The target is a cyclophilin-like domain-containing protein from Algoriphagus.

Target sequence: MNSSCKISTLVIILLFGLTSHAGMSCQGAENPSLTPDSDEMVQSGSEIIIQVGSQNFTATLTENAAVTTFISMLPLTLEMSDLNRNEKLARLSQNLPTQTFNPGTIQNGDLMLWGANTFVIFYETFPTSYPYTRLGKIDDPAGLKEALGTGYVMVKIEIIT

Starting minibinder: QEPIQLHLTAEEILEYKKKYPNAKATDILYDAKTDTYLVFMDFYDENGNLVIIGAADVTKEELKEILK

Here is the predicted structure of the unmutated complex.
């Protein structure tokens, strides 16, 4: 029986980077501005509210098959566990279709699917080598870490209509 | 229709495994910050329906006991 291919070696290395920076070059460049003023059109994507205690965080979901299934499960109340002091996660009751990619760097507020059935809220920015399926991101993650707290946390998720 | 999600101790997982003998660990995640493991455990009723999703933070020794 060849069913367990998961390598359990999860090593998180804290990297402290100190950079000195010197930048000195300032020249008024005469160039035609070819950037369209509104090349950032209105982003379309379903919006959700993530309620943590008395605080609400809006998030914008990606457009993919995982999100379509995830939306069909809302509203959700999840008791989320902490991992590595950078993420909260909870197992979903069903598998979602996956479309994995390597983000390279997780951003504070990223919403990801780990494997096929683990919902993740990241509350730190850090490099990663692991693949995820993107679900979306919290629009403004300010105060997210403090709201989530230490240990497990109850999180309620509902669609914005 | 939805399974109950519970945070359990290692001892509670062992008690639930007695009631739900077809239980299985679905994910085991090492937490390097605490040197512990986060275990997700599925519990099924006698008809094969998923009824409980358990999550537990356990030591390595507790994990060995859970996986026996």

All structures and binding effects here come from computed models of the complex, not from measurements.

## Round 1: Ile53Leu

Problem: Does predicted binding get worse or better with Ile53Leu, in the binder's fourth strand?

Solution: Better, most likely. Isoleucine packs against the target's Arg91, while leucine also reaches its Ser93. Moving the side-chain branch outward seems to improve the fit. This variant becomes the incumbent, the design to beat.

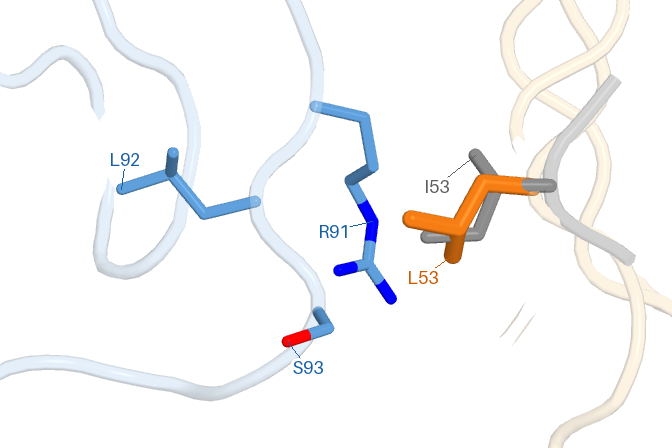
Ile53Leu beside target Arg91, Leu92 and Ser93, with the old side chain gray, the new one orange and target residues blue. Only one of the repeated predictions is pictured each time, with dashes for its possible hydrogen bonds; some don't hold up in repeat predictions, and the text doesn't count them.

## Round 2: His7Ile/Lys33Gly

Problem: What impact does His7Ile/Lys33Gly have on predicted binding strength?

Solution: It decreases sharply, and no reliable pose emerges. In the incumbent, first-strand His7 hydrogen-bonds to the target's Glu79 and Ser81, while loop residue Lys33 bonds to its Asn84 backbone and rests against Arg85. Neither replacement has a polar side chain, but the blame cannot be divided.

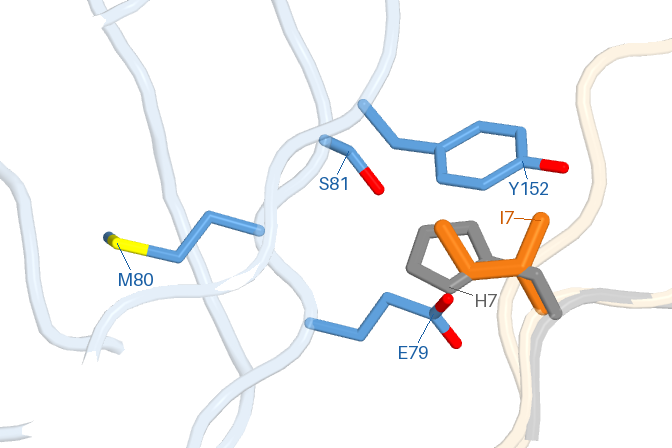
His7Ile overlaid on the earlier pose, near target Glu79, Ser81 and Tyr152.

## Round 3: Gly54Ala

Problem: If Gly54Ala were the only difference from the incumbent, would predicted binding remain the same?

Solution: No, it would decrease. Neither residue makes lasting target contact from this fourth-strand position, although binder Tyr30 newly touches target Leu14. The contacts leave the loss unexplained.

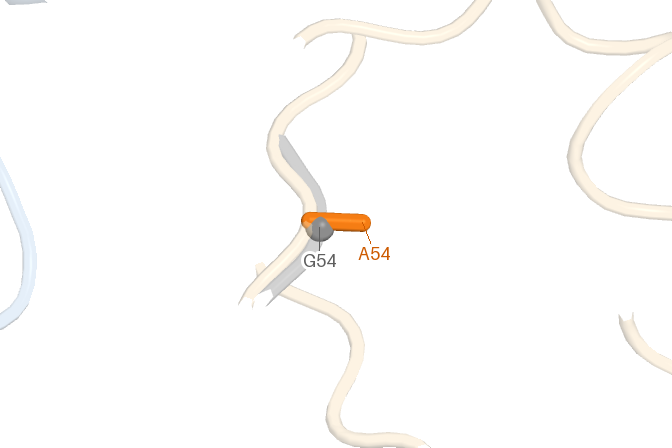
Gly54Ala, with the old binder overlaid on the new pose.

## Round 4: Phe40Trp

Problem: Is binding expected to get worse or better with Phe40Trp, in the third strand?

Solution: Worse, most likely. Phenylalanine lies against the target's Leu89 and Arg91, and tryptophan adds Ala90 and Thr118. The larger ring touches more but may fit less comfortably.

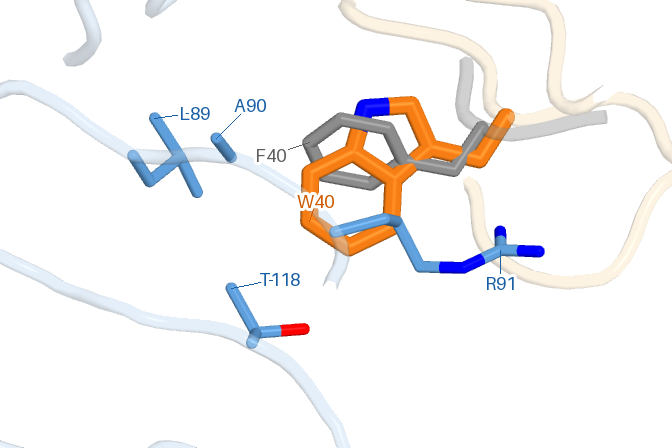
Phe40Trp among target Leu89, Ala90, Arg91 and Thr118.

## Round 5: Leu29Met/Asp42Trp

Problem: How does Leu29Met/Asp42Trp affect modelled binding strength?

Solution: It decreases greatly, leaving no trustworthy pose. Second-strand Leu29 nestles against the target's Leu83 and Trp114, and third-strand Asp42 forms a salt bridge with its Arg91. Uncharged tryptophan cannot keep that bridge, a plausible cause, though methionine may contribute.

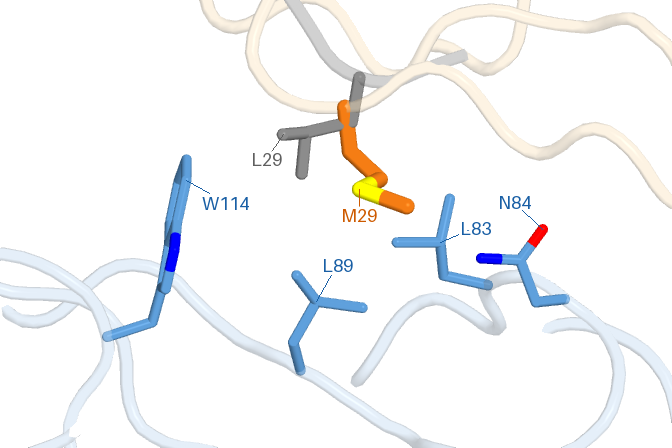
Leu29Met overlaid on the earlier pose, near target Leu83, Asn84, Leu89 and Trp114.

## Round 6: Ala55Trp

Problem: With only Ala55Trp changed, in the fourth strand, would predicted binding stay the same?

Solution: No, it would increase. Alanine only grazes the target's Ser81, whereas tryptophan packs against its Glu79 and Tyr152, probably covering unused surface. Binder His7 also shifts a hydrogen bond from target Ser81 to Tyr152. The swap joins Leu53 in the incumbent.

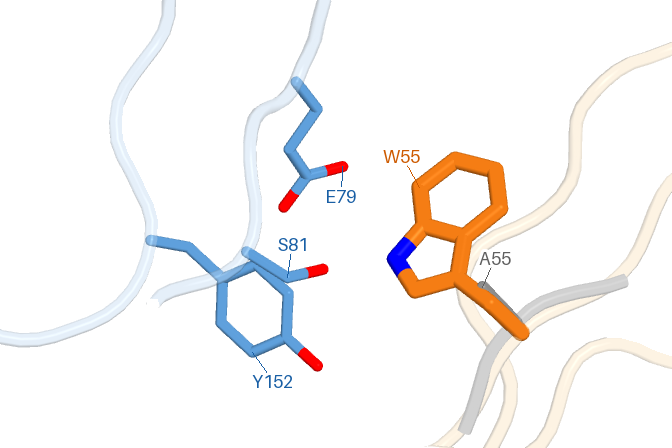
Ala55Trp near target Glu79, Ser81 and Tyr152, with the old binder overlaid on the new pose.

## Round 7: His7Leu/Lys64Glu

Problem: Does His7Leu/Lys64Glu make predicted binding worse or better?

Solution: Much worse, most likely. His7 bonds to and packs against the target's Glu79 and Tyr152, but Leu7 finds no stable contact. Position 64, in the binder's second helix, has none before or after. The pose moves, and binder Thr26 loses its hydrogen bond to target Arg91.

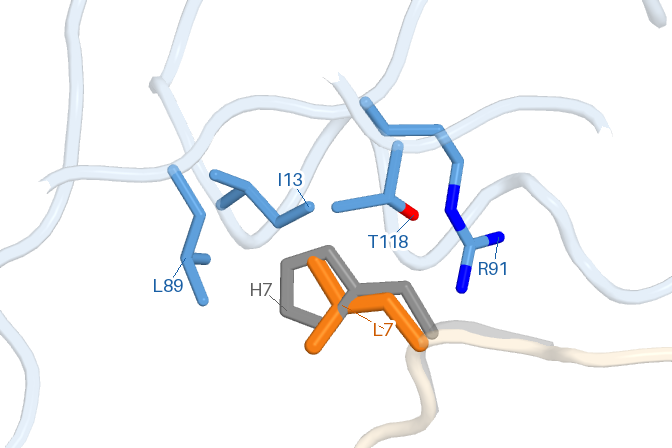
His7Leu with target Ile13, Leu89, Arg91 and Thr118, the old binder overlaid on the new pose.

## Round 8: His7Leu

Problem: What does His7Leu alone do to predicted binding strength?

Solution: It decreases steeply, so the previous loss does not require Lys64Glu. Leucine packs against the target's Glu79 and Tyr152 but cannot hydrogen-bond through its side chain. The binder shifts, its Gln5 and Thr26 losing bonds to target Arg91. In this background, histidine may help hold the pose.

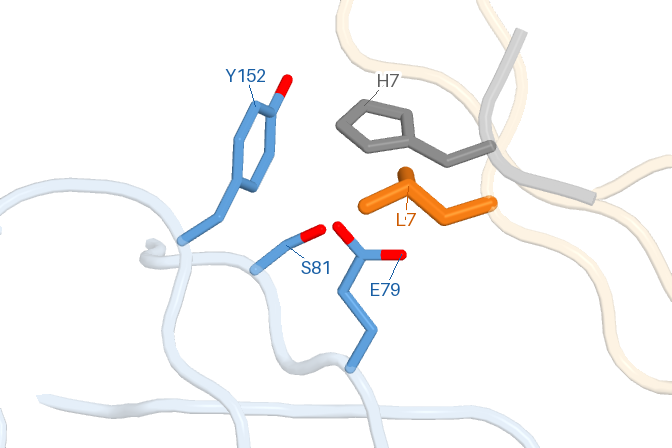
His7Leu beside target Glu79, Ser81 and Tyr152.

## Round 9: Ala32His

Problem: If Ala32His, in a loop, were the only change, would predicted binding remain the same?

Solution: Yes, roughly. Both residues bond to the target's Asn84 through their backbone, and histidine's added packing there brings no clear benefit. The incumbent keeps alanine.

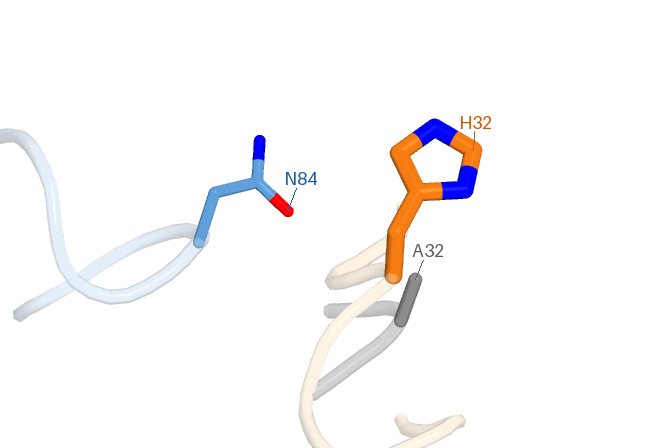
Ala32His next to target Asn84.

## Round 10: Met41Phe

Problem: Should we expect worse or better binding from Met41Phe, in the third strand?

Solution: Worse, most likely. Neither residue touches the target consistently, yet the pose shifts and binder Gln5 loses its bond to the backbone of target Arg91. The rigid ring may disturb the binder's own packing.

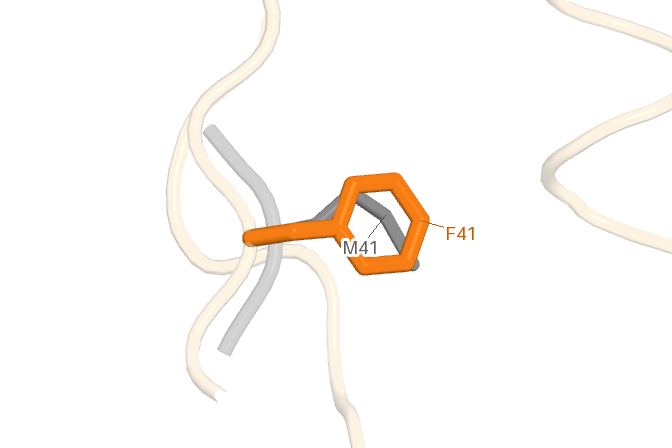
Close-up of Met41Phe.

## Round 11: Leu29Ile/Ala32Gly

Problem: What is the impact of Leu29Ile/Ala32Gly on computed binding strength?

Solution: It decreases. Leu29 here contacts the target's Leu83 and Leu89, while isoleucine contacts Leu83 and Trp114. Gly32 retains the backbone bond to target Asn84, but binder Gln5 loses its bond to target Arg91. Altered branching or a looser loop could be responsible.

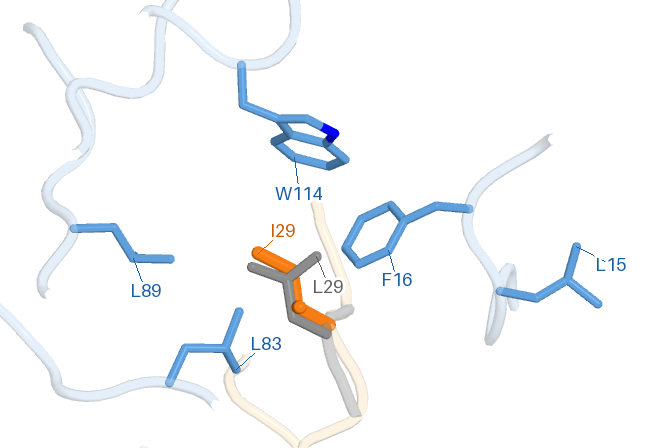
Leu29Ile near target Leu83, Leu89 and Trp114.

## Round 12: Ile28Trp/Phe40Ala

Problem: If Ile28Trp/Phe40Ala were the only difference, would predicted binding hold steady?

Solution: No, it would decrease drastically, with no dependable pose. Alanine removes the ring that lies against the target's Leu89 and Arg91. Second-strand Ile28 has no regular target contact, but tryptophan there might crowd the fold. Either swap could matter.

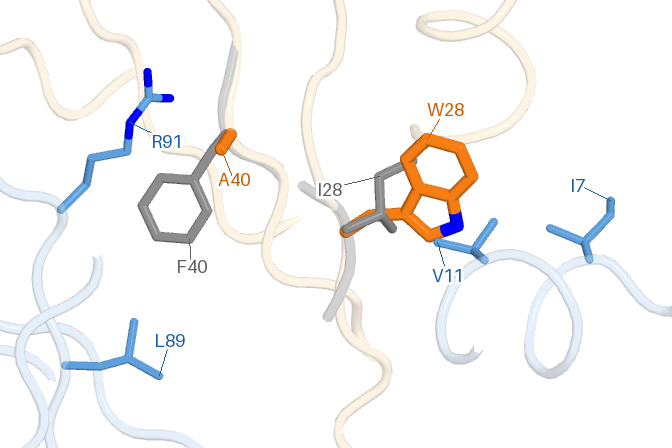
Ile28Trp/Phe40Ala overlaid on the earlier pose, with target Ile7, Val11, Leu89 and Arg91.

## Round 13: Leu38Phe

Problem: Does modelled binding get worse or better with Leu38Phe, in the third strand?

Solution: Far worse, most likely. Both side chains meet the target's Ser81 and Leu89, but binder Asp57 stops packing against target Tyr152. The bulkier ring may wedge neighbouring surfaces apart.

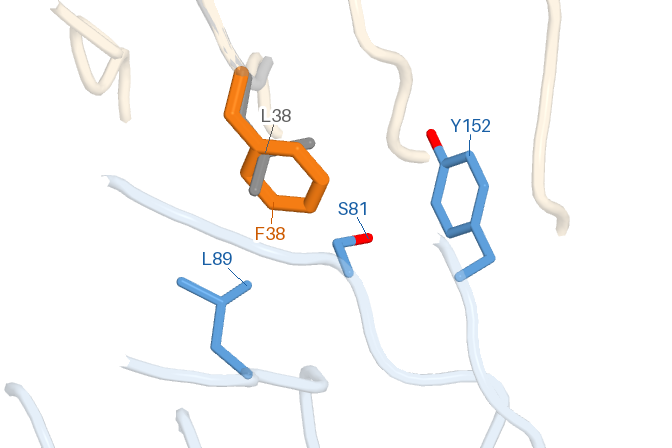
Leu38Phe beside target Ser81, Leu89 and Tyr152.

## Round 14: Asp57Val

Problem: How does Asp57Val, in the fourth strand, change predicted binding strength?

Solution: It decreases greatly. Both residues pack against the target's Tyr152, but aspartate's side-chain hydrogen bond gives way to a backbone one. Binder Ala32 also loses its bond to target Asn84. A polar group seems better suited beside this tyrosine.

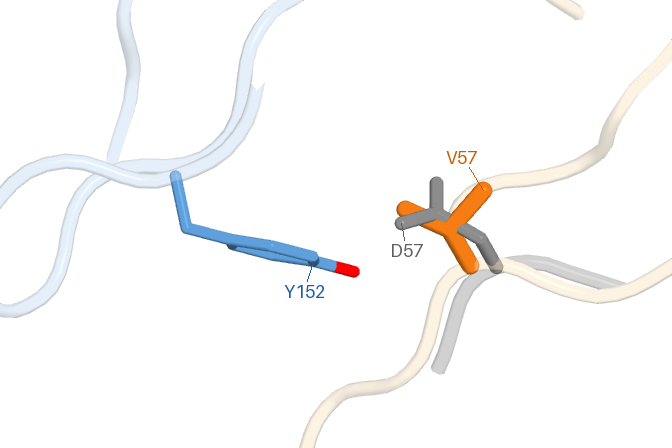
Asp57Val next to target Tyr152.

## Round 15: His7Leu/Ala25Val

Problem: With His7Leu/Ala25Val as the only difference, would predicted binding remain the same?

Solution: No, it would increase greatly, making this the incumbent. Leu7 keeps histidine's packing on the target's Glu79 and Tyr152 without its hydrogen bonds. Binder Gln5 now lies along target Arg91, Leu92 and Ser93, although binder Thr26 loses its bond to that arginine.

Second-strand position 25 has no lasting target contact before or after, yet valine is all that separates this design from round 8. Valine favors strands and may steady the sheet in a way that suits Leu7. Its effect without Leu7 is untested.

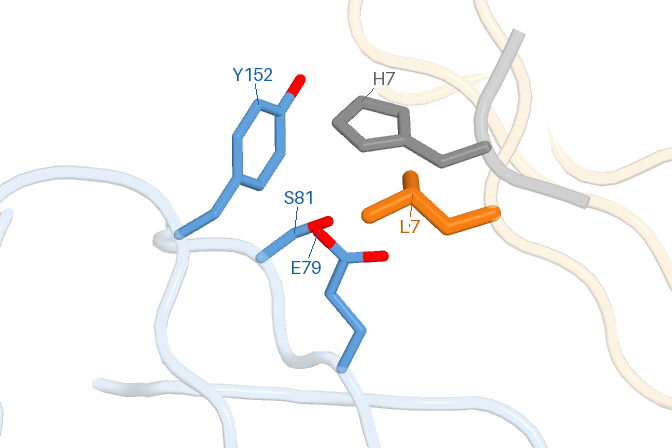
His7Leu beside target Glu79, Ser81 and Tyr152.

## Round 16: Ala32Ser/Gly54Gln

Problem: Is predicted binding worse or better with Ala32Ser/Gly54Gln?

Solution: Much worse, most likely. Position 32 keeps its backbone bond to the target's Asn84, as does position 54 to its Arg91, so the contacts offer no explanation. Round 3 makes the loss of glycine a suspect, but neither swap is isolated.

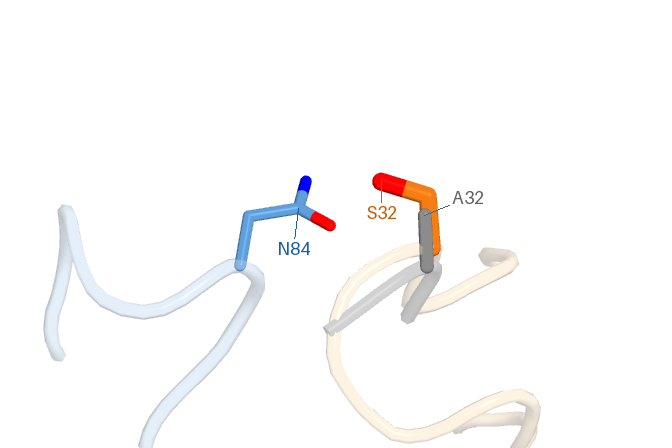
Ala32Ser next to target Asn84.

## What the target wants

The best design comes from round 15 and carries His7Leu/Ala25Val/Ile53Leu/Ala55Trp. It has a confidently modelled interface and is predicted to bind far better than the start.

Final sequence: QEPIQLLLTAEEILEYKKKYPNAKVTDILYDAKTDTYLVFMDFYDENGNLVILGWADVTKEELKEILK

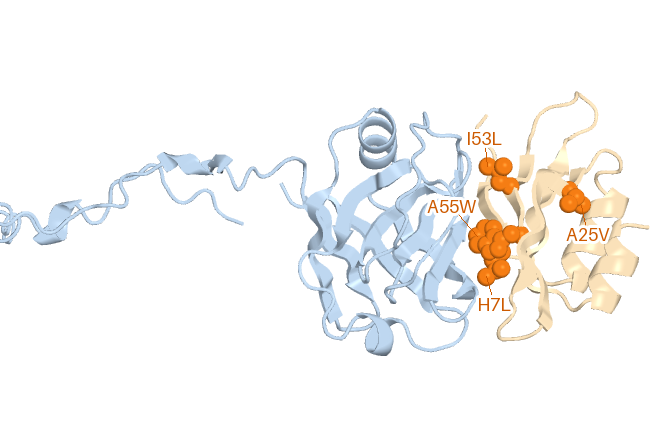
The final complex, target pale blue and binder pale orange, with changed side chains as orange spheres.

The predictions favor a binder sheet that surrounds the target's Arg91. Binder Asp42 supplies the opposite charge, Gln5 and the backbones of Met41 and Gly54 supply hydrogen bonds, and Phe40, Leu53 and Trp55 pack against it. Trp55 now also bonds to target Ser81.

Leucines at binder positions 29 and 38 suit the hydrophobic patch around target Leu83, Leu89 and Trp114, while the binder's Asp31, Ala32 and Lys33 hold target Asn84. Facing target Glu79 and Tyr152, binder position 7 is best as leucine when Val25 accompanies it, and otherwise as histidine.

The models disfavor larger rings at binder positions 38 and 40, phenylalanine at 41, valine in place of Asp57, and the replacements tried for Gly54. Added bulk pays at position 55, where alanine leaves room to fill.